The binder covers a mostly helical surface of a Bacterial toxin 34 domain-containing protein from Oscillatoriales. One side of this surface mixes nonpolar and polar side chains with stretches of loop, while the other is rich in positively charged lysine and arginine.

Target sequence, which may be one domain of the protein: MPSPGNQADTEIVAQAHALIQAGQAPTMRDALKILMQEAKRNRDMERQQRIKATQKAKDCRRSRQSHDKK

Starting minibinder, 89 residues: MSLEELKAFAESMIKTARIILARRKKKLGPSPKGERLERKLAKAEKKIETRSKELLEYVDKVLAIGYYPPGNNLESLIDRIEDVIDELD

Co-folded model of the target and the binder:
């Protein structure tokens, strides 16, 4: 079953992965923060919303995974 | 995503998972915490390799037939690898 927010923004995820591969971020959390900072500097509101949705989807999945395990 | 992007995305995700795993392995210490982390990382490594194989087999199948079969198979395979990445965060 797809989780909420699985309008997966594969572009955002791929860009975050690229930051990790380049050594600019140690984790997905840090990579997404860097992308958010850049979107804010560029005043790109649509991109900010896409990044926030990606962050929320990862938080939601982790919460759901915790509840599904006993 | 387009079929042109599919294999590159899959390979990049697997590469990212392996990079994160390698970083965590380099920080292992000889303490009891280090032993627990080593067991966690060994389990995560098996998950990454198994799930990467499944994803790449799916990718090869899709590229061979030229279209995405019906269902959420790609999304599920991506999610399974992202779950391991999130566990290592």
């Amino acid at each position: 079953m797809p989780s909420p927010g699985n309008q997966a923004d594969t572009e955002i995820v791929a860009q975050a992965h690229a930051l990790i591969q380049a050594g600019q971020a140690p984790t997905m959390r840090d990579a997404l923060k860097i992308l958010m900072q850049e979107a804010k500097r560029n005043r790109d509101m649509e991109r900010q919303q896409r990044i926030k949705a990606t962050q929320k989807a990862k938080d939601c999945r982790r919460s759901r995974q915790s509840h599904d395990k006993k | 995503m387009s079929l042109e992007e599919l294999k590159a995305f899959a390979e990049s995700m697997i590469k990212t998972a392996r990079i994160i795993l390698a970083r965590r392995k380099k920080k292992l210490g000889p303490s009891p915490k280090g032993e627990r982390l080593e067991r966690k990382l060994a389990k995560a490594e098996k998950k990454i390799e198994t799930r990467s194989k499944e994803l790449l087999e799916y990718v090869d199948k899709v590229l061979a037939i030229g279209y995405y079969p019906p269902g959420n198979n790609l999304e599920s395979l991506i999610d399974r690898i992202e779950d391991v990445i999130d566990e290592l965060d």

All structures and effects on binding described here come from computation, not experiment.

The binder's first helix lies along target Thr10 to Gln21, and its third helix presents acidic side chains to target Lys58, Arg61 and Arg62. Each variant is made from, and compared with, the best design so far, called the baseline.

The binder with Met13 to Leu is predicted to match the baseline. In the first helix, either side chain rests against target His17, which suggests that both supply adequate nonpolar surface. Binder Met1 loses its contact with target Thr10 at no evident cost. The baseline keeps Met13.

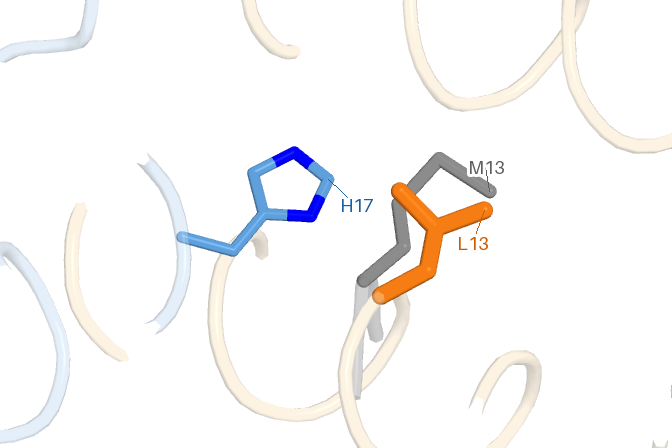
Met13 to Leu beside target His17, with the old side chain in gray, the new one in orange and the target in blue. In every panel, a dashed line is a polar contact in that particular model; only those that persist from model to model count as bonds in the text.

For Ser12 to Leu, Ile20 to Leu, Glu75 to Gln and Ile85 to Tyr together, the model reports impaired binding. In the baseline, binder Ser12 hydrogen-bonds to target Gln21, binder Ile20 meets the target's own Ile20, Glu75 touches target Asn6, and Ile85 grazes target His17 and Met28. Losing the serine hydroxyl may matter, but the variant cannot be placed reliably on the target, and no replacement can be singled out.

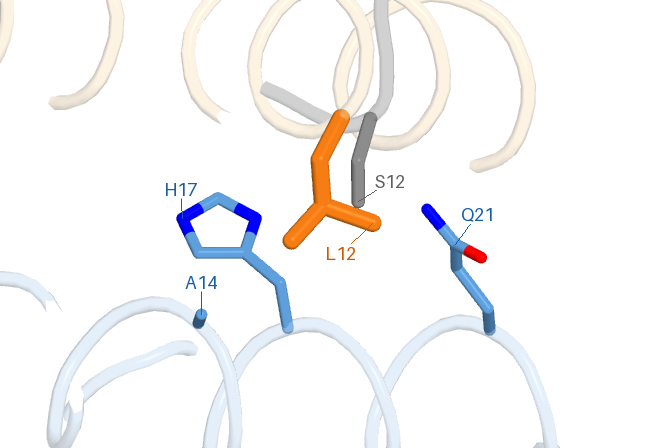
Ser12 to Leu near target Ala14, His17 and Gln21.

Next to the baseline, the variant with Ile19 to Val, Arg23 to Trp, Glu82 to Leu and Asp89 to Asn is predicted to bind far worse. Binder Ile19 originally lies against target Gln21, while Arg23 and Asp89 hydrogen-bond to the target's backbone and Glu82 pairs with target Lys58. The replacements remove several interface charges at once and leave the binding geometry uncertain.

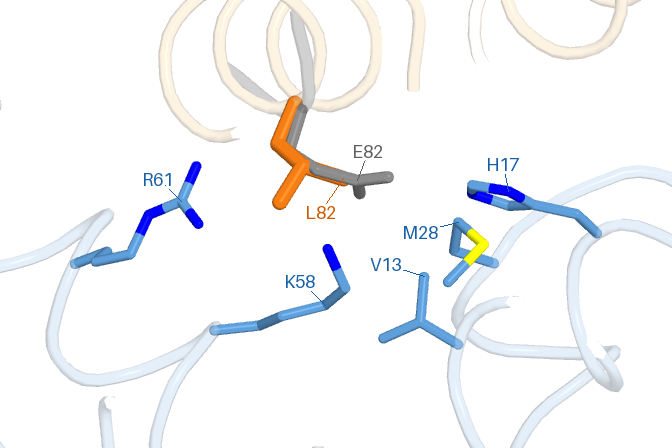
Glu82 to Leu, overlaid on the baseline pose, near target His17, Lys58 and Arg61.

For modelled binding, Arg23 to Tyr alone is very harmful. From the first helix, the arginine hydrogen-bonds to the backbone of target Ile20, Ala25 and Pro26. Its flexible chain ends in a group that can donate to several carbonyl oxygens at once, which a rigid ring with one hydroxyl probably cannot imitate. No dependable pose emerges for the tyrosine.

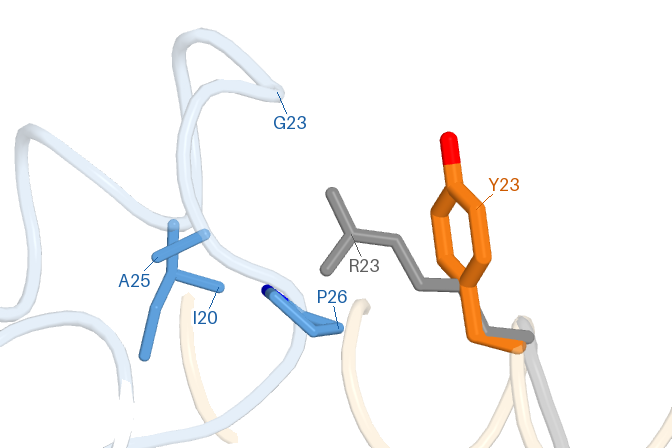
Arg23 to Tyr, overlaid on the baseline pose, near target Ile20, Ala25 and Pro26.

With Glu82 to Trp, predicted binding weakens sharply. This third-helix glutamate links two target helices, making a hydrogen bond to His17 and a salt bridge with Lys58. Tryptophan is uncharged and much larger, so either lost pairing or crowding could be responsible. The modelled complex is too uncertain to distinguish them.

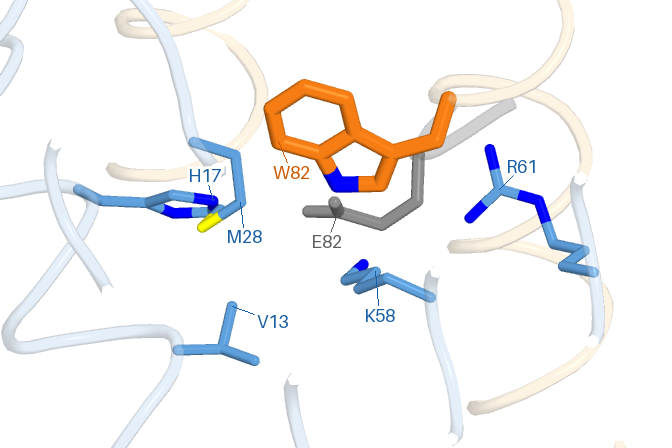
Glu82 to Trp among target Val13, His17, Met28, Lys58 and Arg61.

The binder with Glu82 to Met is expected to underperform the baseline by a wide margin. Methionine is flexible and close to glutamate in size, yet it too yields no settled pose. Bulk alone is therefore an unlikely explanation, and the missing carboxylate between target His17 and Lys58 is a more plausible one.

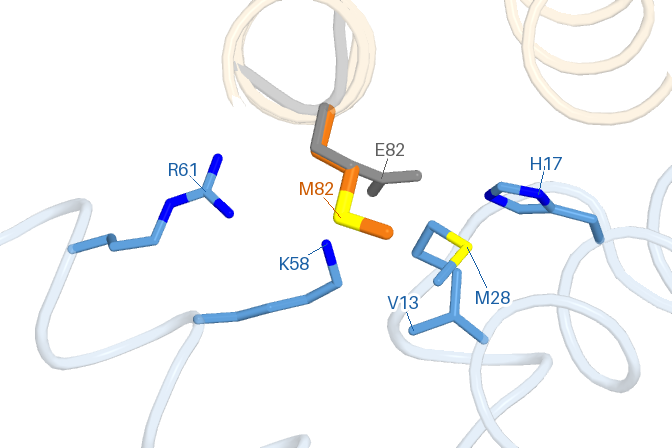
Glu82 to Met, superimposed on the baseline pose, near target His17 and Lys58.

For Ile65 to Leu, the model reports essentially unaltered binding. This position lies in the binder's second helix, and neither of these similar side chains makes lasting contact with the target. The starting design remains the baseline.

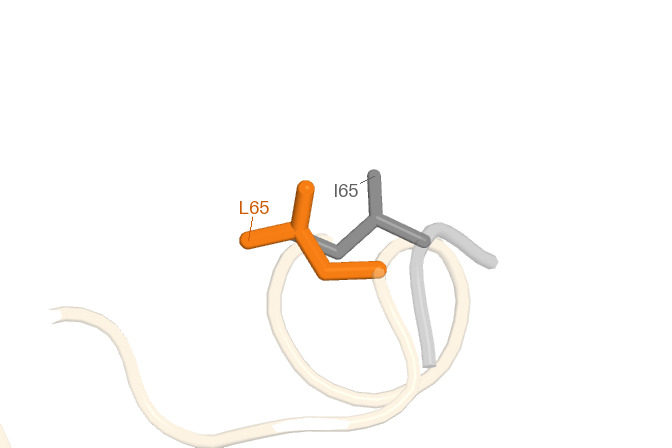
Ile65 to Leu, with no target residue close enough to draw.

Compared with the baseline, the variant with Ile19 to Tyr, Glu82 to Asp, Asp83 to Tyr and Asp86 to Val has far worse computed binding. It enlarges the side chain beside target Gln21 and removes the acids through which binder Asp83 pairs with target Arg61, and Asp86 with target Lys58 and Arg62. Aspartate at binder position 82 keeps the charge but has less reach. Its share of the loss is unknown, as are the new contacts.

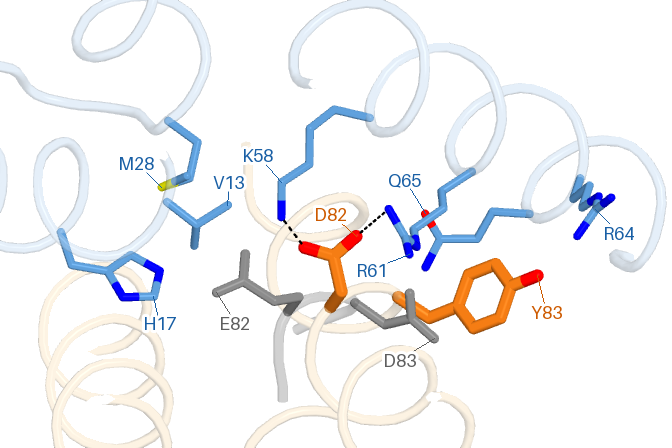
Glu82 to Asp and Asp83 to Tyr near target His17, Lys58, Arg61 and Gln65.

For predicted binding, Glu82 to Val is very harmful. Valine is short and nonpolar, with nothing to replace the bonds to target His17 and Lys58, and the binder's placement again becomes doubtful. Large, medium and small nonpolar side chains thus fare alike, pointing to a need for glutamate's polar end.

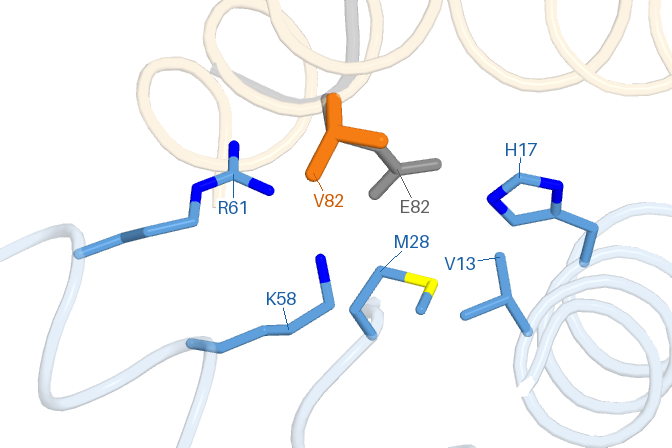
Glu82 to Val, overlaid on the baseline pose, near target His17 and Lys58.

With Asp86 to Pro, modelled binding weakens. The proline still touches target Arg62, but the salt bridges to target Lys58 and Arg62 are gone. Proline also lacks the backbone amide hydrogen that helices use, so it may disturb the end of the third helix as well.

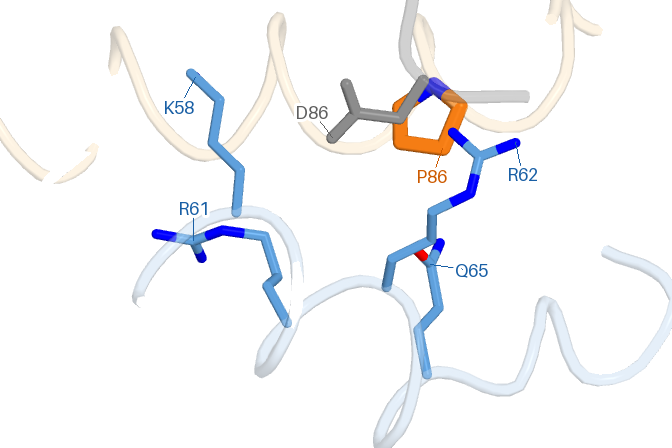
Asp86 to Pro near target Lys58, Arg61, Arg62 and Gln65.

The binder with Thr16 to Gln, Arg23 to Phe, Glu75 to Ser and Asp86 to Tyr is predicted to fall far below the baseline. Binder Thr16 normally fits against target His17 and Ile20 and hydrogen-bonds to Gln21, a space that may not suit the longer glutamine. The new contacts are unresolved, but phenylalanine cannot reproduce the hydrogen bonds of Arg23, nor tyrosine the salt bridges of Asp86.

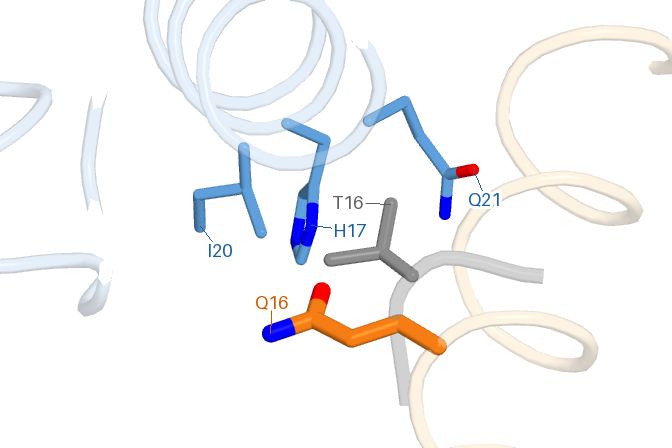
Thr16 to Gln beside target His17, Ile20 and Gln21.

For Ile19 to Phe, Asn72 to Gly, Asp79 to Met and Glu82 to Ile, the model reports severely impaired binding. Binder Asn72 is a loop residue with no stable target contact, whereas Asp79 and Glu82 pair with target Arg61 and Lys58, respectively. Both acids become nonpolar, and no trustworthy pose results. Judging from the single replacements, losing Glu82 could be sufficient.

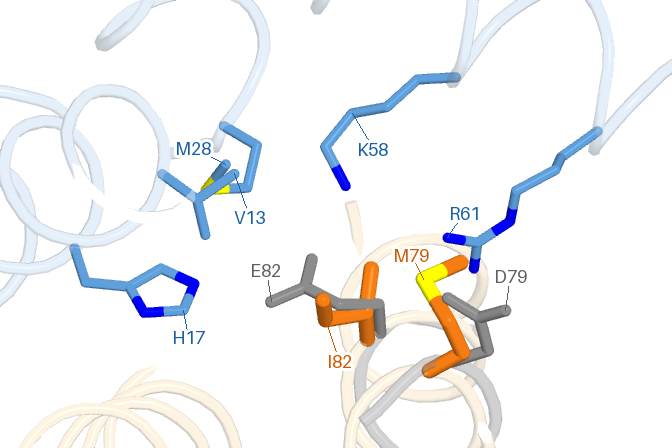
Glu82 to Ile and Asp79 to Met, superimposed on the baseline pose, near target His17, Lys58 and Arg61.

Next to the baseline, the Asp89 to Ile variant is expected to bind worse. The binder's terminal aspartate leans on target Thr27 and hydrogen-bonds to the backbone of target Met28. Where isoleucine settles is unclear, but its side chain cannot accept a hydrogen bond, suggesting that this site prefers a polar group.

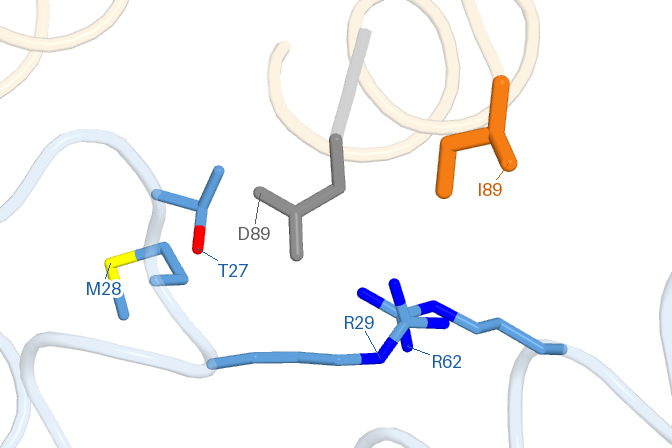
Asp89 to Ile, overlaid on the baseline pose, near target Thr27, Met28, Arg29 and Arg62.

For computed binding, the combination of Asn72 to Asp, Asp79 to Asn, Glu87 to Ala and Asp89 to Glu is beneficial. Binder Glu89 stays against target Thr27 and exchanges the backbone bond to Met28 for a salt bridge with target Arg62, plausibly through its extra methylene. Binder Asn79 remains against target Arg61, with a hydrogen bond in place of the salt bridge. Binder positions 72 and 87 make no persistent target contact before or after. The gain cannot be assigned to any one replacement, and all four pass into the new baseline.

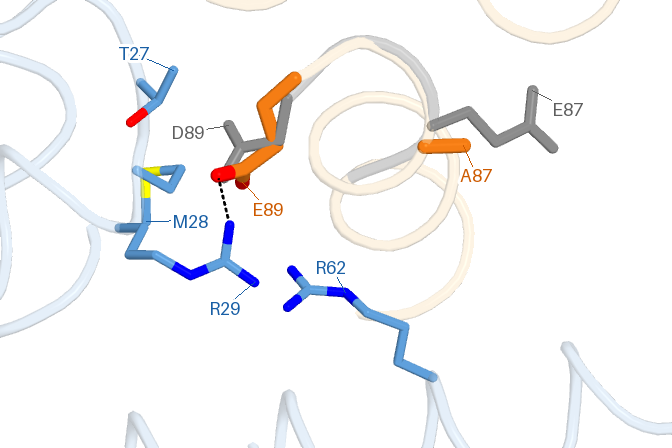
Asp89 to Glu and Glu87 to Ala, shown with target Thr27, Met28, Arg29 and Arg62.

With Lys15 to Arg, Arg23 to Glu, Glu75 to Tyr and Glu82 to Lys, predicted binding weakens greatly. In the baseline, binder Lys15 lies against target Gln21, and Glu75 only brushes target Gln7 and Ala8. The other two replacements reverse charges. Although the new geometry is uncertain, the old pose would put an acid near target backbone carbonyls and a lysine near target Lys58, both probably repulsive.

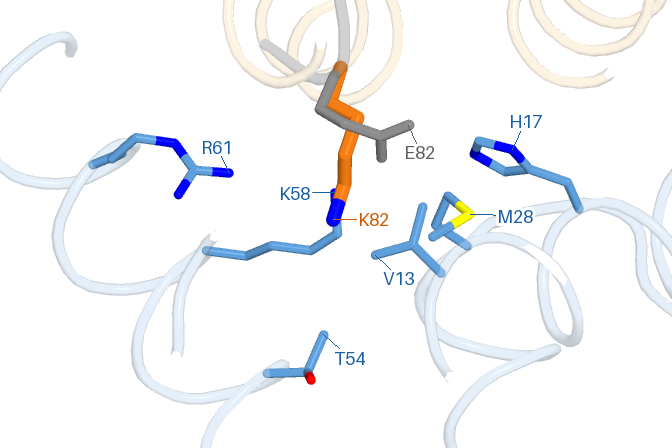
Glu82 to Lys, superimposed on the baseline pose, near target His17, Thr54, Lys58 and Arg61.

The binder with Arg24 to Asn is predicted to outbind the baseline. Neither residue at this first-helix position keeps steady contact with the target, so direct contacts do not explain the result. Elsewhere, binder Asp83 gains packing against target Arg61, and Glu89 gains a hydrogen bond to the backbone of target Arg29. A small shift in pose, or less positive charge near a basic target, might contribute. Asn24 joins the baseline.

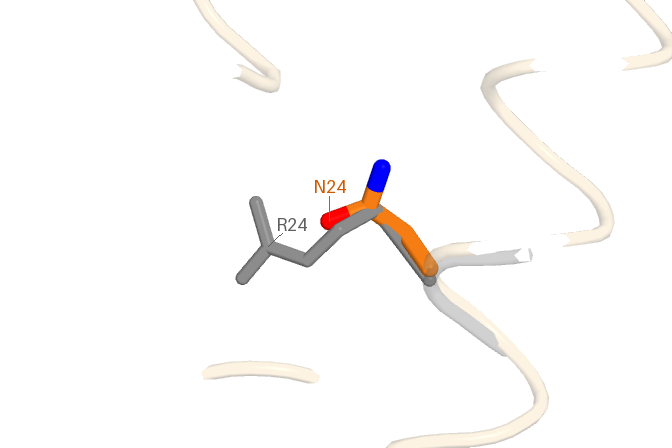
Arg24 to Asn, with no target residue near enough to show.

For Asn79 to Leu, Glu82 to Leu, Asp83 to Glu and Glu89 to Asp, the model reports greatly impaired binding. The leucines cannot make the polar bonds of binder Asn79 to target Arg61, or of Glu82 to target His17 and Lys58. The other replacements keep charge but alter reach, where Asp83 engages target Arg61 and Gln65, and Glu89 engages target Thr27, Arg29 and Arg62. The pose is unreliable, and the loss of Glu82 could mask any effect of these subtler changes.

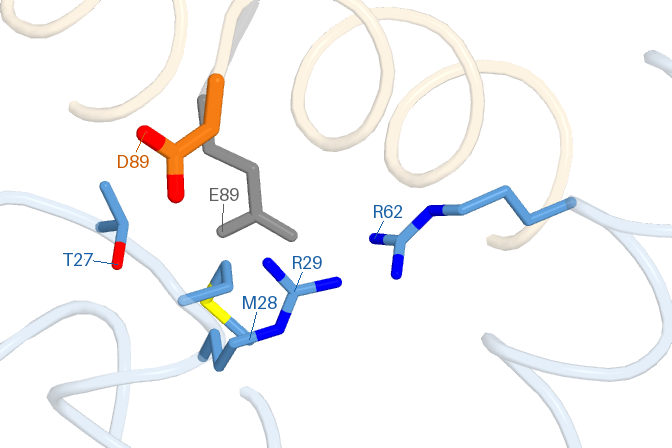
Glu89 to Asp, overlaid on the baseline pose, near target Thr27, Arg29 and Arg62.

Next to the baseline, the variant with Phe9 to Leu, Arg23 to Met, Glu75 to Pro and Ile78 to Gln is predicted to bind far worse. Binder Phe9 covers target Thr10, Val13 and Ala14, whereas the smaller leucine only skims Ala14. Met23 touches target Pro26 but lacks arginine's backbone hydrogen bonds. Pro75 gives up a hydrogen bond to the backbone of target Gln7 and scarcely reaches that residue, and Gln78 loses isoleucine's contact with target Ala8. Binder Met1 also leaves target Thr10, and Asn79 loses its hydrogen bond to target Arg61, suggesting a general loosening.

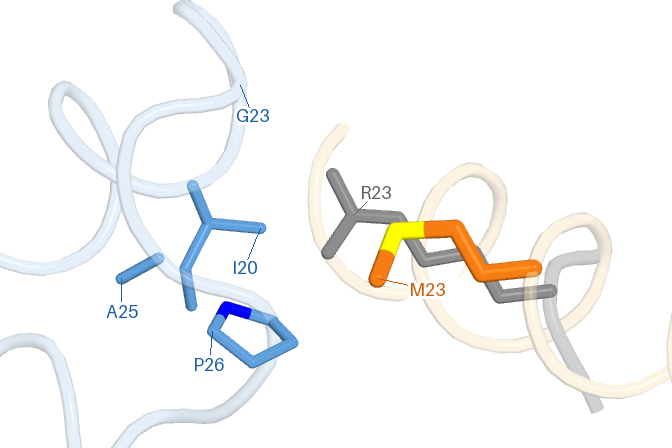
Arg23 to Met near target Ile20, Gly23, Ala25 and Pro26.

For modelled binding, Arg23 to Leu is very harmful. Leucine favors helices, but its side chain cannot donate hydrogen bonds to the backbone of target Ile20 and Pro26, and the variant finds no well-defined pose. As with tyrosine, the likely deficit is arginine's combination of reach and donor groups.

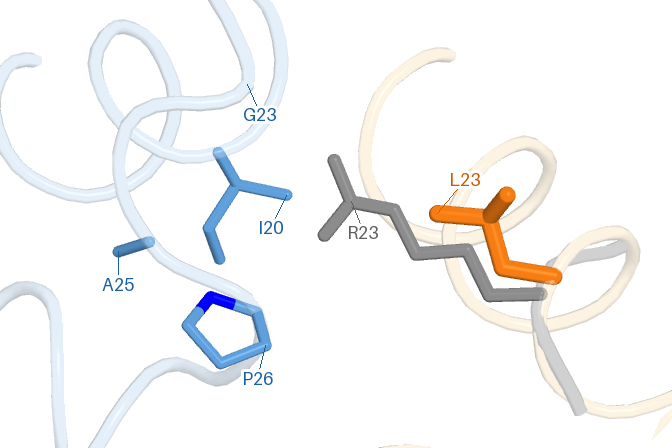
Arg23 to Leu, superimposed on the baseline pose, near target Ile20, Ala25 and Pro26.

The best design overall carries Arg24 to Asn, Asn72 to Asp, Asp79 to Asn, Glu87 to Ala and Asp89 to Glu. It is predicted to bind far better than the starting design, and its interface is modelled with confidence.

Final sequence: MSLEELKAFAESMIKTARIILARNKKKLGPSPKGERLERKLAKAEKKIETRSKELLEYVDKVLAIGYYPPGDNLESLINRIEDVIDALE

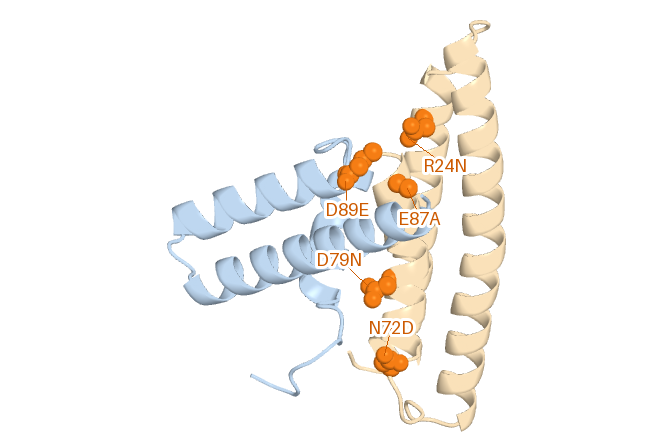
The final complex, with the target in pale blue, the binder in pale orange and the side chains that differ from the start as orange spheres.

The predictions most clearly favor two polar anchors on the binder: arginine at position 23 for the backbone of target Ile20 and Pro26, and glutamate at position 82 for target His17 and Lys58. They also favor acids facing the target's basic surface, with binder Asp83 at target Arg61, Asp86 at Lys58, and Glu89 at Arg29 and Arg62, although Asp83 is never varied alone. At binder position 79, a neutral hydrogen-bonding asparagine is compatible with the best result.

Along the first helix, the favored design retains Phe9 over target Thr10, Val13 and Ala14, and the small hydroxyl-bearing Ser12 and Thr16 beside target Gln21, though the evidence for these comes only from combined replacements. Binder position 13 accepts methionine or leucine, and position 24 does better with asparagine than arginine. The changes to avoid, by these predictions, are nonpolar, aromatic or oppositely charged residues at either anchor, proline at position 86, and a nonpolar side chain such as isoleucine at position 89.